# Fitting a minibinder to a mycobacterial cyclase domain

How can a small protein cover a greasy surface while satisfying the charges and backbone groups around it? The target, an adenylate and guanylate cyclase catalytic domain protein from Mycobacteriaceae, poses this problem with a largely hydrophobic patch of strands and helix beside a loop rich in arginine and aspartate. The binder is a helical protein of 67 residues.

Target sequence: MILFSDIEESTALNERIGDRAWVKLLGEHDKLVRRLVKNYGGHVVKSQGDGFMIAFSQAEQAVRCAIDIQHAMHNEAKRRRRNGFRVRIGIHMGRSVRRGDDLFGRNVAMAARVAGEAAGGEILVSKPVCDAIRDCADISVDEGREAELKGFTGAHRLYAVKAAA

Starting binder: MTEDELDELFQKGFRAAMERDERAVREYARIGRENGLPEVQVEFFEEVGNGLSDEEFEAKLRALFSA

This is the structural model for those sequences.
């Protein structure tokens, strides 16, 4: 289970607030994300600037973590006022073995593409993730939308998570 | 072992690795090596099964993601 997140329009935000404020903001954001990831049993595999690649063993862990990240970002945006920002999150899982080949890297690339389709404040999941959380009564998804993902053939249906109360 | 069975084996082994269940991971590494799991995946399980610091585990996980 692979989760990607990044800050919506991060370059524009950096330019608007200046480098000193940007470095401080990234530090605060990093601490917050890592705390939530740990609470859900995830591992930050890679972080680069404003982006995170995070691994989870189960789809439910990843999706619940993403919901809490977005909730925390909403609260931080209120606190930060003019310096508020949103993150976009994509989650994917898929087949990792085919004819003796390791396809794990393709799943990583797919997760990044799913995150790239998300709006700020949105959590998009691929169909395998949507199927894996089907039995979670407190998590719902929308009807989905078709997207063509660079480097992957065909249309892919992506689902936005609607957090249940 | 079929390709579907190998994929399921990898998924179970990866879950054990993320939970840091070293004994289970060693068993999945053994089964994987005997049944043709991709070498990079077997090596990941073997390394985790031998015990890694948190920093070493994160580095190996990143290497797996970059393969």
């Amino acid at each position: 289970m692979i989760l990607f997140s990044d800050i919506e329009e991060s370059t524009a935000l950096n330019e608007r607030i200046g480098d000193r404020a940007w470095v401080k903001l990234l530090g605060e954001h990093d601490k917050l994300v890592r705390r939530l990831v740990k609470n859900y049993g995830g591992h930050v595999v890679k972080s680069q600037g404003d982006g995170f690649m995070i691994a989870f063993s189960q789809a439910e862990q990843a999706v619940r973590c993403a919901i809490d990240i977005q909730h925390a970002m909403h609260n931080e945006a209120k606190r930060r006022r003019r310096n508020g920002f949103r993150v976009r999150i994509g989650i994917h899982m898929g087949r990792s073995v085919r004819r003796g080949d390791d396809l794990f890297g393709r799943n990583v690339a797919m997760a990044a593409r799913v995150a790239g389709e998300a709006a700020g404040g949105e959590i998009l999941v691929s169909k395998p993730v949507c199927d894996a959380i089907r039995d979670c009564a407190d998590i719902s998804v929308d009807e989905g939308r078709e997207a063509e993902l660079k480097g992957f053939t065909g249309a892919h249906r992506l689902y936005a998570v609607k957090a249940a109360a | 072992m079929t390709e579907d069975e190998l994929d399921e084996l990898f998924q179970k082994g990866f879950r054990a690795a993320m939970e840091r269940d070293e004994r289970a991971v060693r068993e999945y590494a053994r089964i994987g090596r005997e049944n043709g799991l991709p070498e990079v995946q077997v090596e990941f399980f073997e390394e985790v099964g031998n015990g890694l610091s948190d920093e070493e585990f994160e580095a190996k996980l990143r290497a797996l993601f970059s393969a």

All structures and binding effects here are computed predictions, not laboratory measurements. Each variant swaps binder residues and is compared with the reference, the best design so far.

## The target's strands and their rim

Binder M18, in helix 1, lies against target H43, A55, F56 and S57. With M18L, would binding get stronger?

Prediction: No, it would weaken. Leucine keeps most of these neighbors and its backbone hydrogen-bonds to H43, but it loses F56. A branched side chain probably cannot follow the surface as far as methionine does.

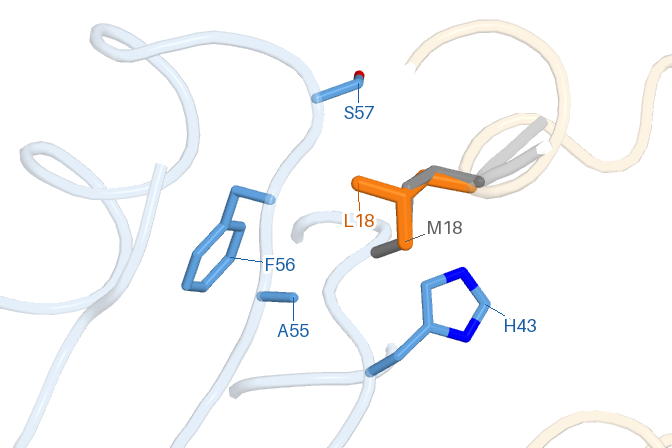
M18L beside target H43, A55, F56 and S57, with the old side chain gray, the new one orange and target residues blue. Throughout, dashed lines are the polar contacts of just the one model drawn; the text follows the consensus of the predictions, so the two can differ.

Binder L61, in helix 4, rests on target V45. If your budget covers only variants that improve binding, does L61A qualify?

Prediction: It doesn't; binding drops sharply. The complex cannot be modelled reliably, so the new contacts are unknown. Cutting leucine to a methyl group plausibly leaves a hydrophobic gap.

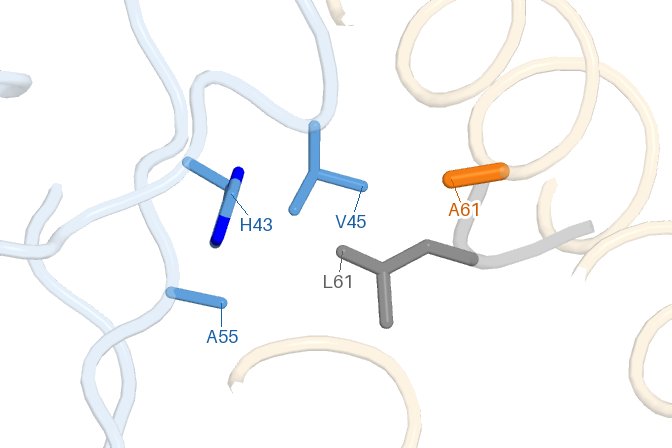
L61A with target H43, V45 and A55.

Binder R15, in helix 1, leans on target S57 and Q58. Would you expect R15Q to loosen the hold?

Prediction: No, the hold is about the same. Glutamine still meets S57 and hydrogen-bonds to Q58, suggesting that these neutral neighbors need no positive charge. R15 stays in the reference.

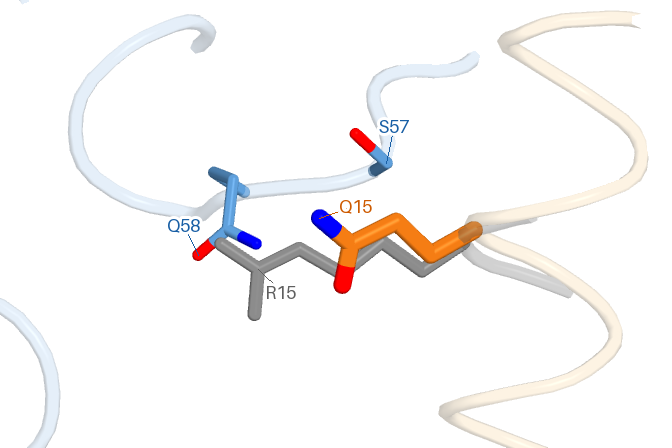
R15Q with target S57 and Q58.

## Helix 1 along the target's loop

Binder F10 sits against target S96 and F104. Is the F10I variant predicted to bind more strongly?

Prediction: No, it appears to bind more weakly, and its placement on the target is uncertain. Isoleucine is hydrophobic too, so the trouble may be its branched shape.

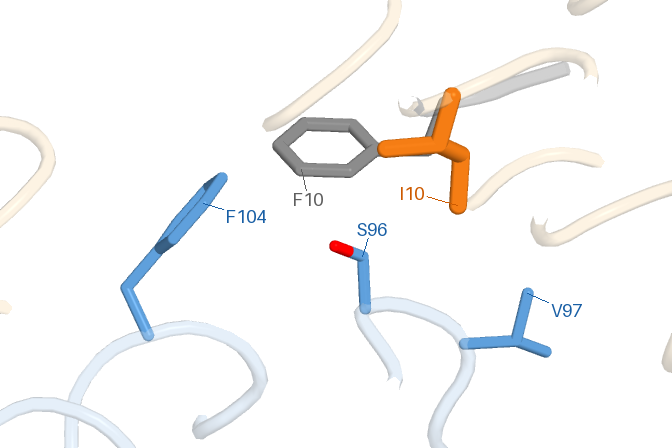
F10I with target S96, V97 and F104.

Take the same binder phenylalanine, against target S96 and F104. Is binding lower or higher after F10H?

Prediction: Neither; essentially the same. Histidine gives up F104 but keeps S96 and hydrogen-bonds to it. A flat ring seems to suit this position, with a polar contact perhaps offsetting lost hydrophobic contact. F10 stays.

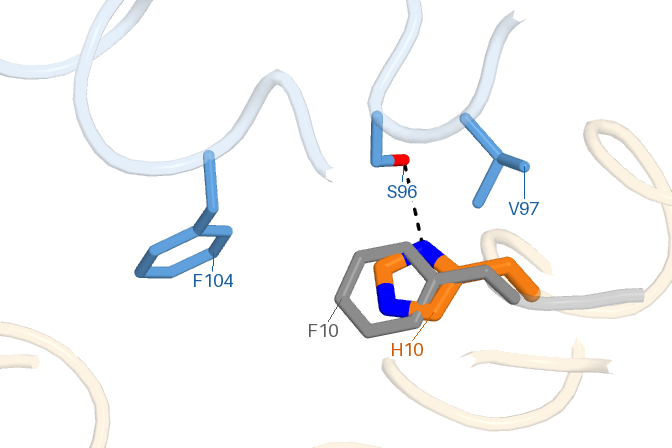
F10H with target S96, V97 and F104.

Binder E3 touches target R98 and R99, hydrogen-bonds to the backbone of R99, and uses its own backbone to bond to R95. With E3D, would binding get stronger?

Prediction: No, it would stay about the same. The shorter acid preserves these contacts, so length seems to matter little here. E3 stays.

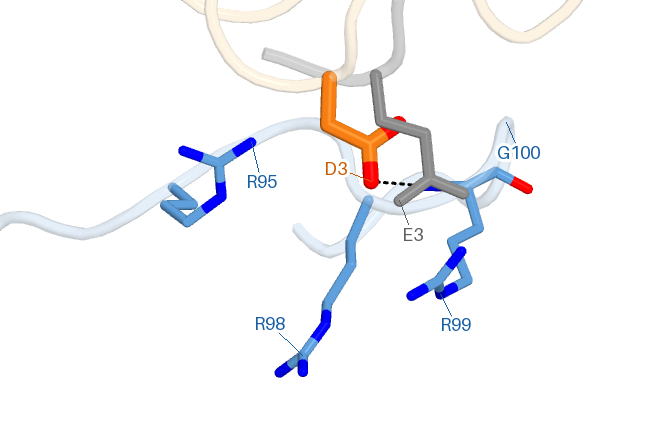
E3D with target R95, R98, R99 and G100.

## Helices 1 and 4 across the strands

Binder R62, in helix 4, lies on target V45. Does R62E earn a place in a budget reserved for better binding?

Prediction: It does; binding goes up. Glutamate still touches V45, and binder Q11 gains a hydrogen bond to the backbone of target G94. The local contacts do not explain the gain. This variant becomes the reference.

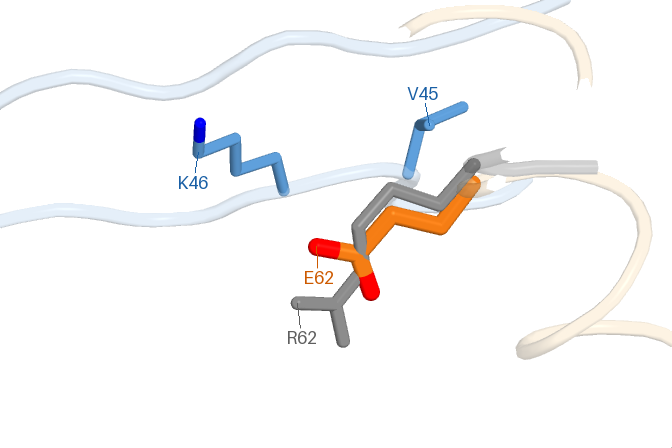
R62E with target V45 and K46.

Binder M18 now contacts target H43, A55 and S57, with its backbone bonded to H43. Would you expect M18A to loosen the hold?

Prediction: Yes, it loosens greatly, and no dependable binding arrangement emerges. Together with the leucine variant, this suggests that the position needs methionine's reach and flexibility.

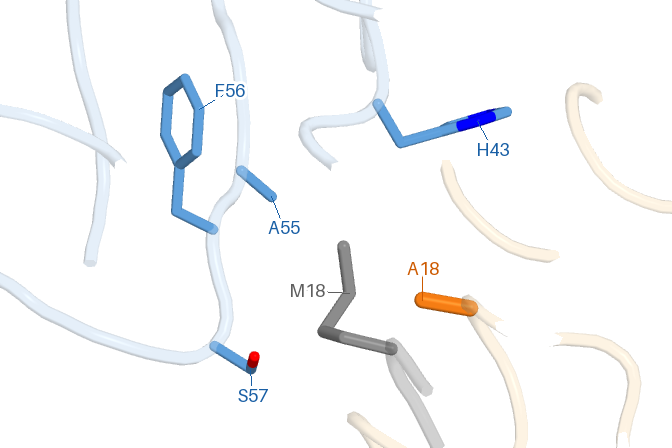
M18A with target H43, A55, F56 and S57.

Binder F57, in helix 4, rests against target H43. Is the F57L variant predicted to bind more strongly?

Prediction: No, it appears weaker. Leucine still touches H43, but binder D7, Q11 and M18 lose hydrogen bonds to the target. An aromatic face may seat the binder against the histidine better.

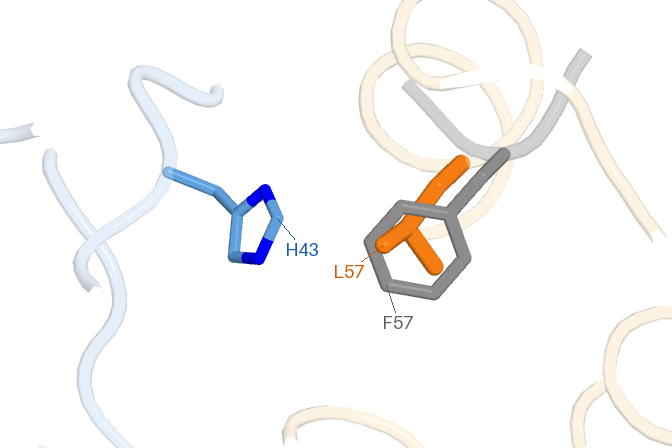
F57L with target H43.

Binder F14, in helix 1, touches only target F104. Is binding lower or higher after F14W?

Prediction: Much higher. Tryptophan keeps F104, reaches target A55 and M93, and hydrogen-bonds to the backbone of F56. Its larger ring probably fills spare room while supplying an NH donor that phenylalanine lacks. The reference now carries F14W/R62E.

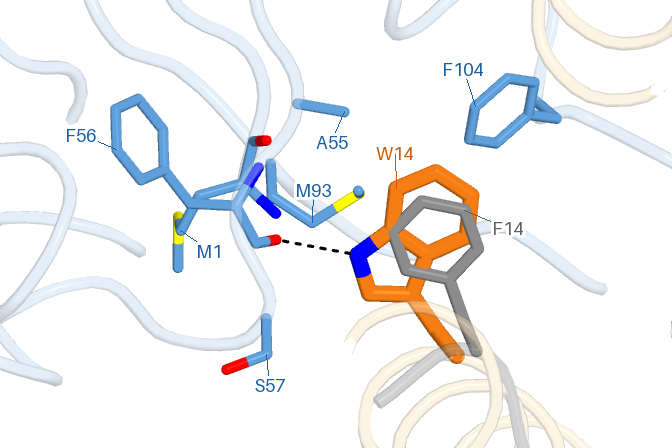
F14W with target M1, A55, F56, S57, M93 and F104.

## The binder's loop and helices 3 and 4

Binder P38, in a loop, nestles against target V97, D101 and D102. Binder Q41, in helix 3, hydrogen-bonds to target D102 and the backbone of S96. In helix 4, E58 bonds to target H43, while E62 grazes target V45 and K46. With P38H/Q41Y/E58N/E62L, would binding get stronger?

Prediction: No, it would weaken greatly. H38 shifts to target R99 and G100, and Y41 meets V97 and F104 but loses glutamine's hydrogen bonds. N58 has no lasting contact, while L62 lies on V45 and K46. Lost polar pairing may contribute, but no single swap can be blamed.

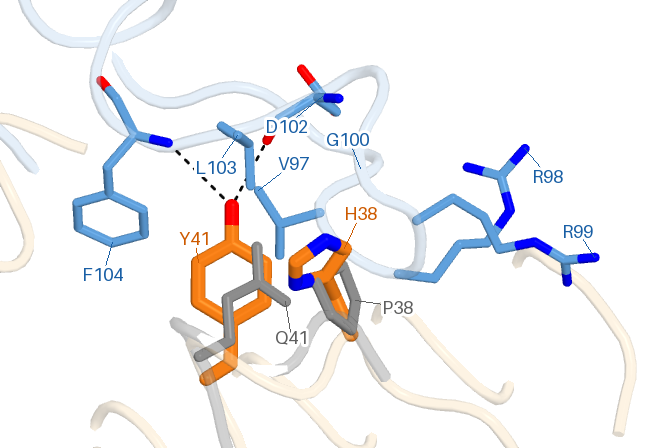
P38H/Q41Y with target V97, R98, R99, G100, D102, L103 and F104.

Consider binder P38 alone, against target V97, D101 and D102. If you can afford only gains in binding, does P38N qualify?

Prediction: It doesn't; binding falls steeply. Asparagine merely brushes target V97, R98 and G100, and binder E3 and D7 lose hydrogen bonds to that loop. Proline's compact, rigid ring likely helps the two loops fit together.

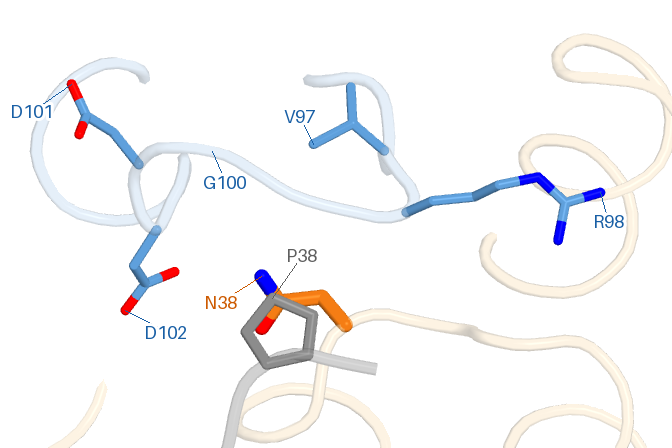
P38N with target V97, R98, G100, D101 and D102.

Binder K12 and E43 make no lasting target contact, E62 skims target V45 and K46, and L64, in helix 4, touches target F104. Would you expect K12R/E43Q/E62R/L64F to loosen the hold?

Prediction: No, it tightens it. R12 and Q43 remain without steady partners, R62 lies on V45 and hydrogen-bonds to its backbone, and F64 meets F104. Ring-to-ring contact may help, though the credit cannot be divided. Position 62 has now changed in both directions in successive references, so it shows no clear charge preference. All four swaps enter the reference.

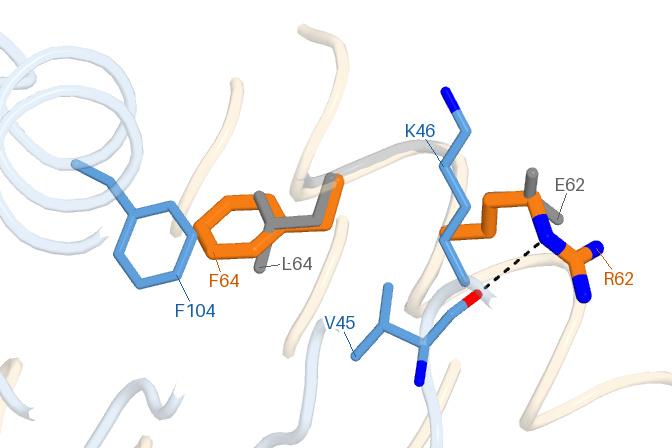
E62R/L64F with target V45, K46 and F104.

## The polar edges

Binder E3 contacts target R98 and R99, and binder R15 touches target Q58. Binder E19, in helix 1, hydrogen-bonds to target S57, while V40, in helix 3, meets target D102. Is E3R/R15S/E19Q/V40M predicted to bind more strongly?

Prediction: No, it appears weaker. S15 and Q19 both bond to S57, but M40 scarcely reaches D102, and R3 puts a positive charge near target R99. Repulsion is a plausible cause, though it is not tested alone.

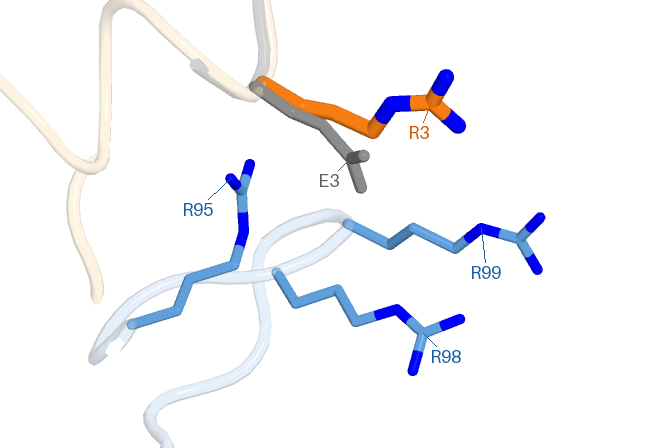
E3R with target R95, R98 and R99.

In helix 1, binder D4 forms a salt bridge with target R95, L6 grazes target V97, R15 touches target Q58, and E19 bonds to target S57. Is binding lower or higher after D4E/L6V/R15K/E19D?

Prediction: Much lower. E4 loses the salt bridge, V6 just brushes target S96, K15 lies on S57 and Q58, and D19 loses its hydrogen bond. Every charge is preserved, so side-chain geometry probably matters, though the swaps cannot be separated.

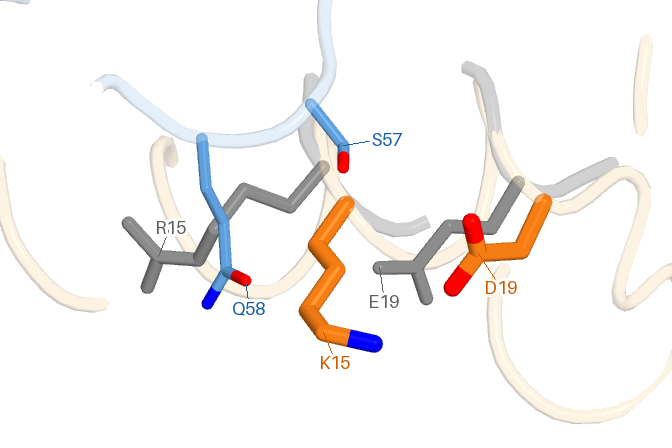
R15K/E19D with target S57 and Q58.

Binder E19 rests on target S57 and hydrogen-bonds to it. With E19Y, would binding get stronger?

Prediction: No, it would weaken. Tyrosine bonds to both S57 and target Q61, but binder W14 loses target M93 and binder M18 loses target F56. The bulky ring may gain at the rim by disturbing the center.

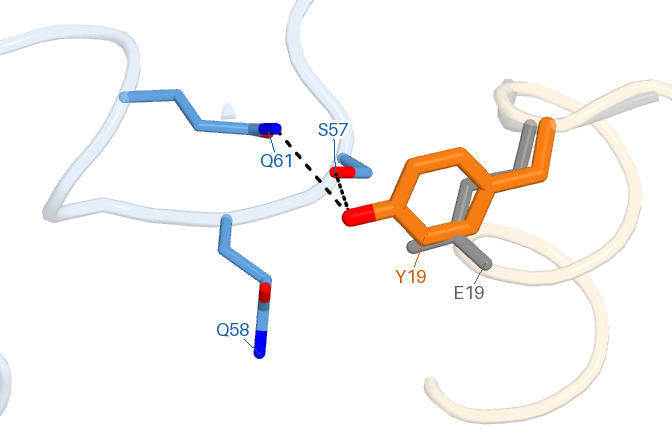
E19Y with target S57, Q58 and Q61.

## The two ends of the binder

Binder F64 lies against target F104. On a budget for improved binding only, does F64V qualify?

Prediction: It doesn't; binding drops sharply. Valine still touches F104, but binder E3 and D7 lose hydrogen bonds to the target's loop. A small side chain may support F104 less well than leucine or phenylalanine, letting the interface shift.

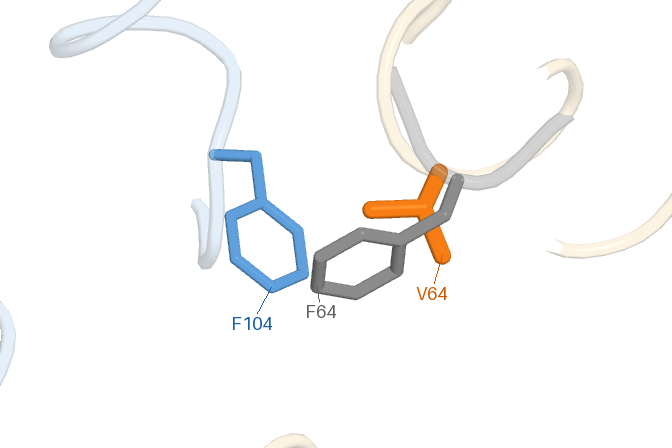
F64V with target F104.

Binder E3 still contacts target R98 and R99 and bonds to the backbone of R99. In this reference, would you expect E3D to loosen the hold?

Prediction: No, the hold is essentially unchanged. Aspartate keeps those contacts and adds a bond from its backbone to target R95. Either acid again seems adequate, and E3 stays.

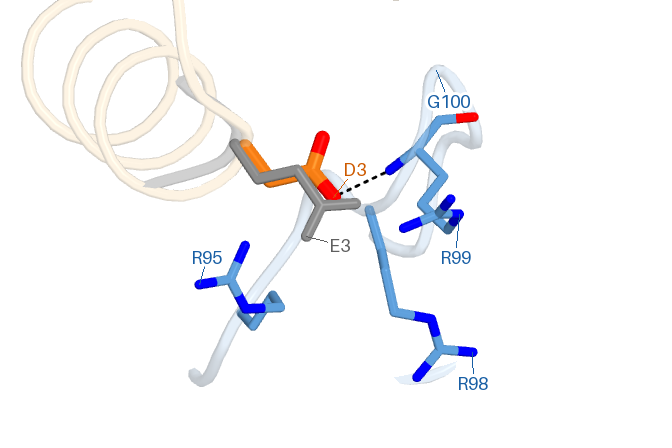
E3D with target R95, R98, R99 and G100.

## What this target wants

The best design carries K12R/F14W/E43Q/L64F, with position 62 back at arginine. It is predicted to bind far better than the starting binder, with a confidently modelled interface.

Final binder: MTEDELDELFQRGWRAAMERDERAVREYARIGRENGLPEVQVQFFEEVGNGLSDEEFEAKLRAFFSA

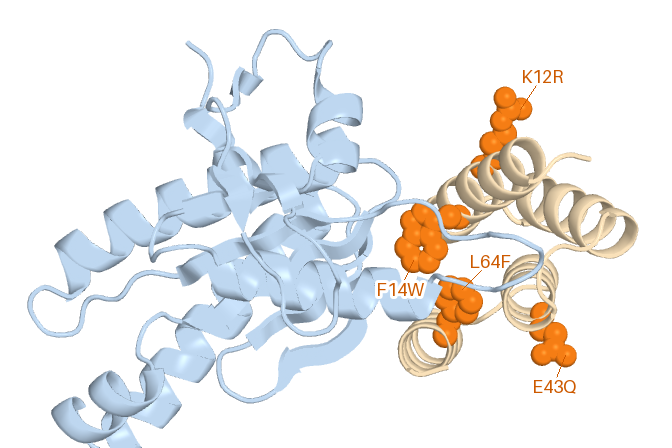
The whole final complex, with the target pale blue, the binder pale orange and side chains that differ from the start as orange spheres.

The predictions favor large, closely fitted side chains over the hydrophobic patch. Binder W14 gives the clearest gain, combining nonpolar contact with a hydrogen bond to the target's backbone. Around it, the binder does best with a flat ring at 10, methionine at 18, phenylalanine at 57, leucine at 61 and a bulky hydrophobic residue at 64. Binder F65 spans target I2, V45, M53, A55, F104 and V108, but is never varied.

Along the target's loop, the predictions favor binder P38 and either acid at position 3. The best design also keeps the salt bridge from binder D4 and the hydrogen bonds from D7, Q11 and Q41, whose separate contributions are untested. On the opposite rim, position 15 tolerates glutamine, and glutamate at 19 fares better than tyrosine.

The predictions argue against shrinking the hydrophobic side chains, replacing the proline and, less certainly, placing positive charge beside the target's arginines. Chemically similar swaps need care as well, since shape and reach appear to matter throughout this interface.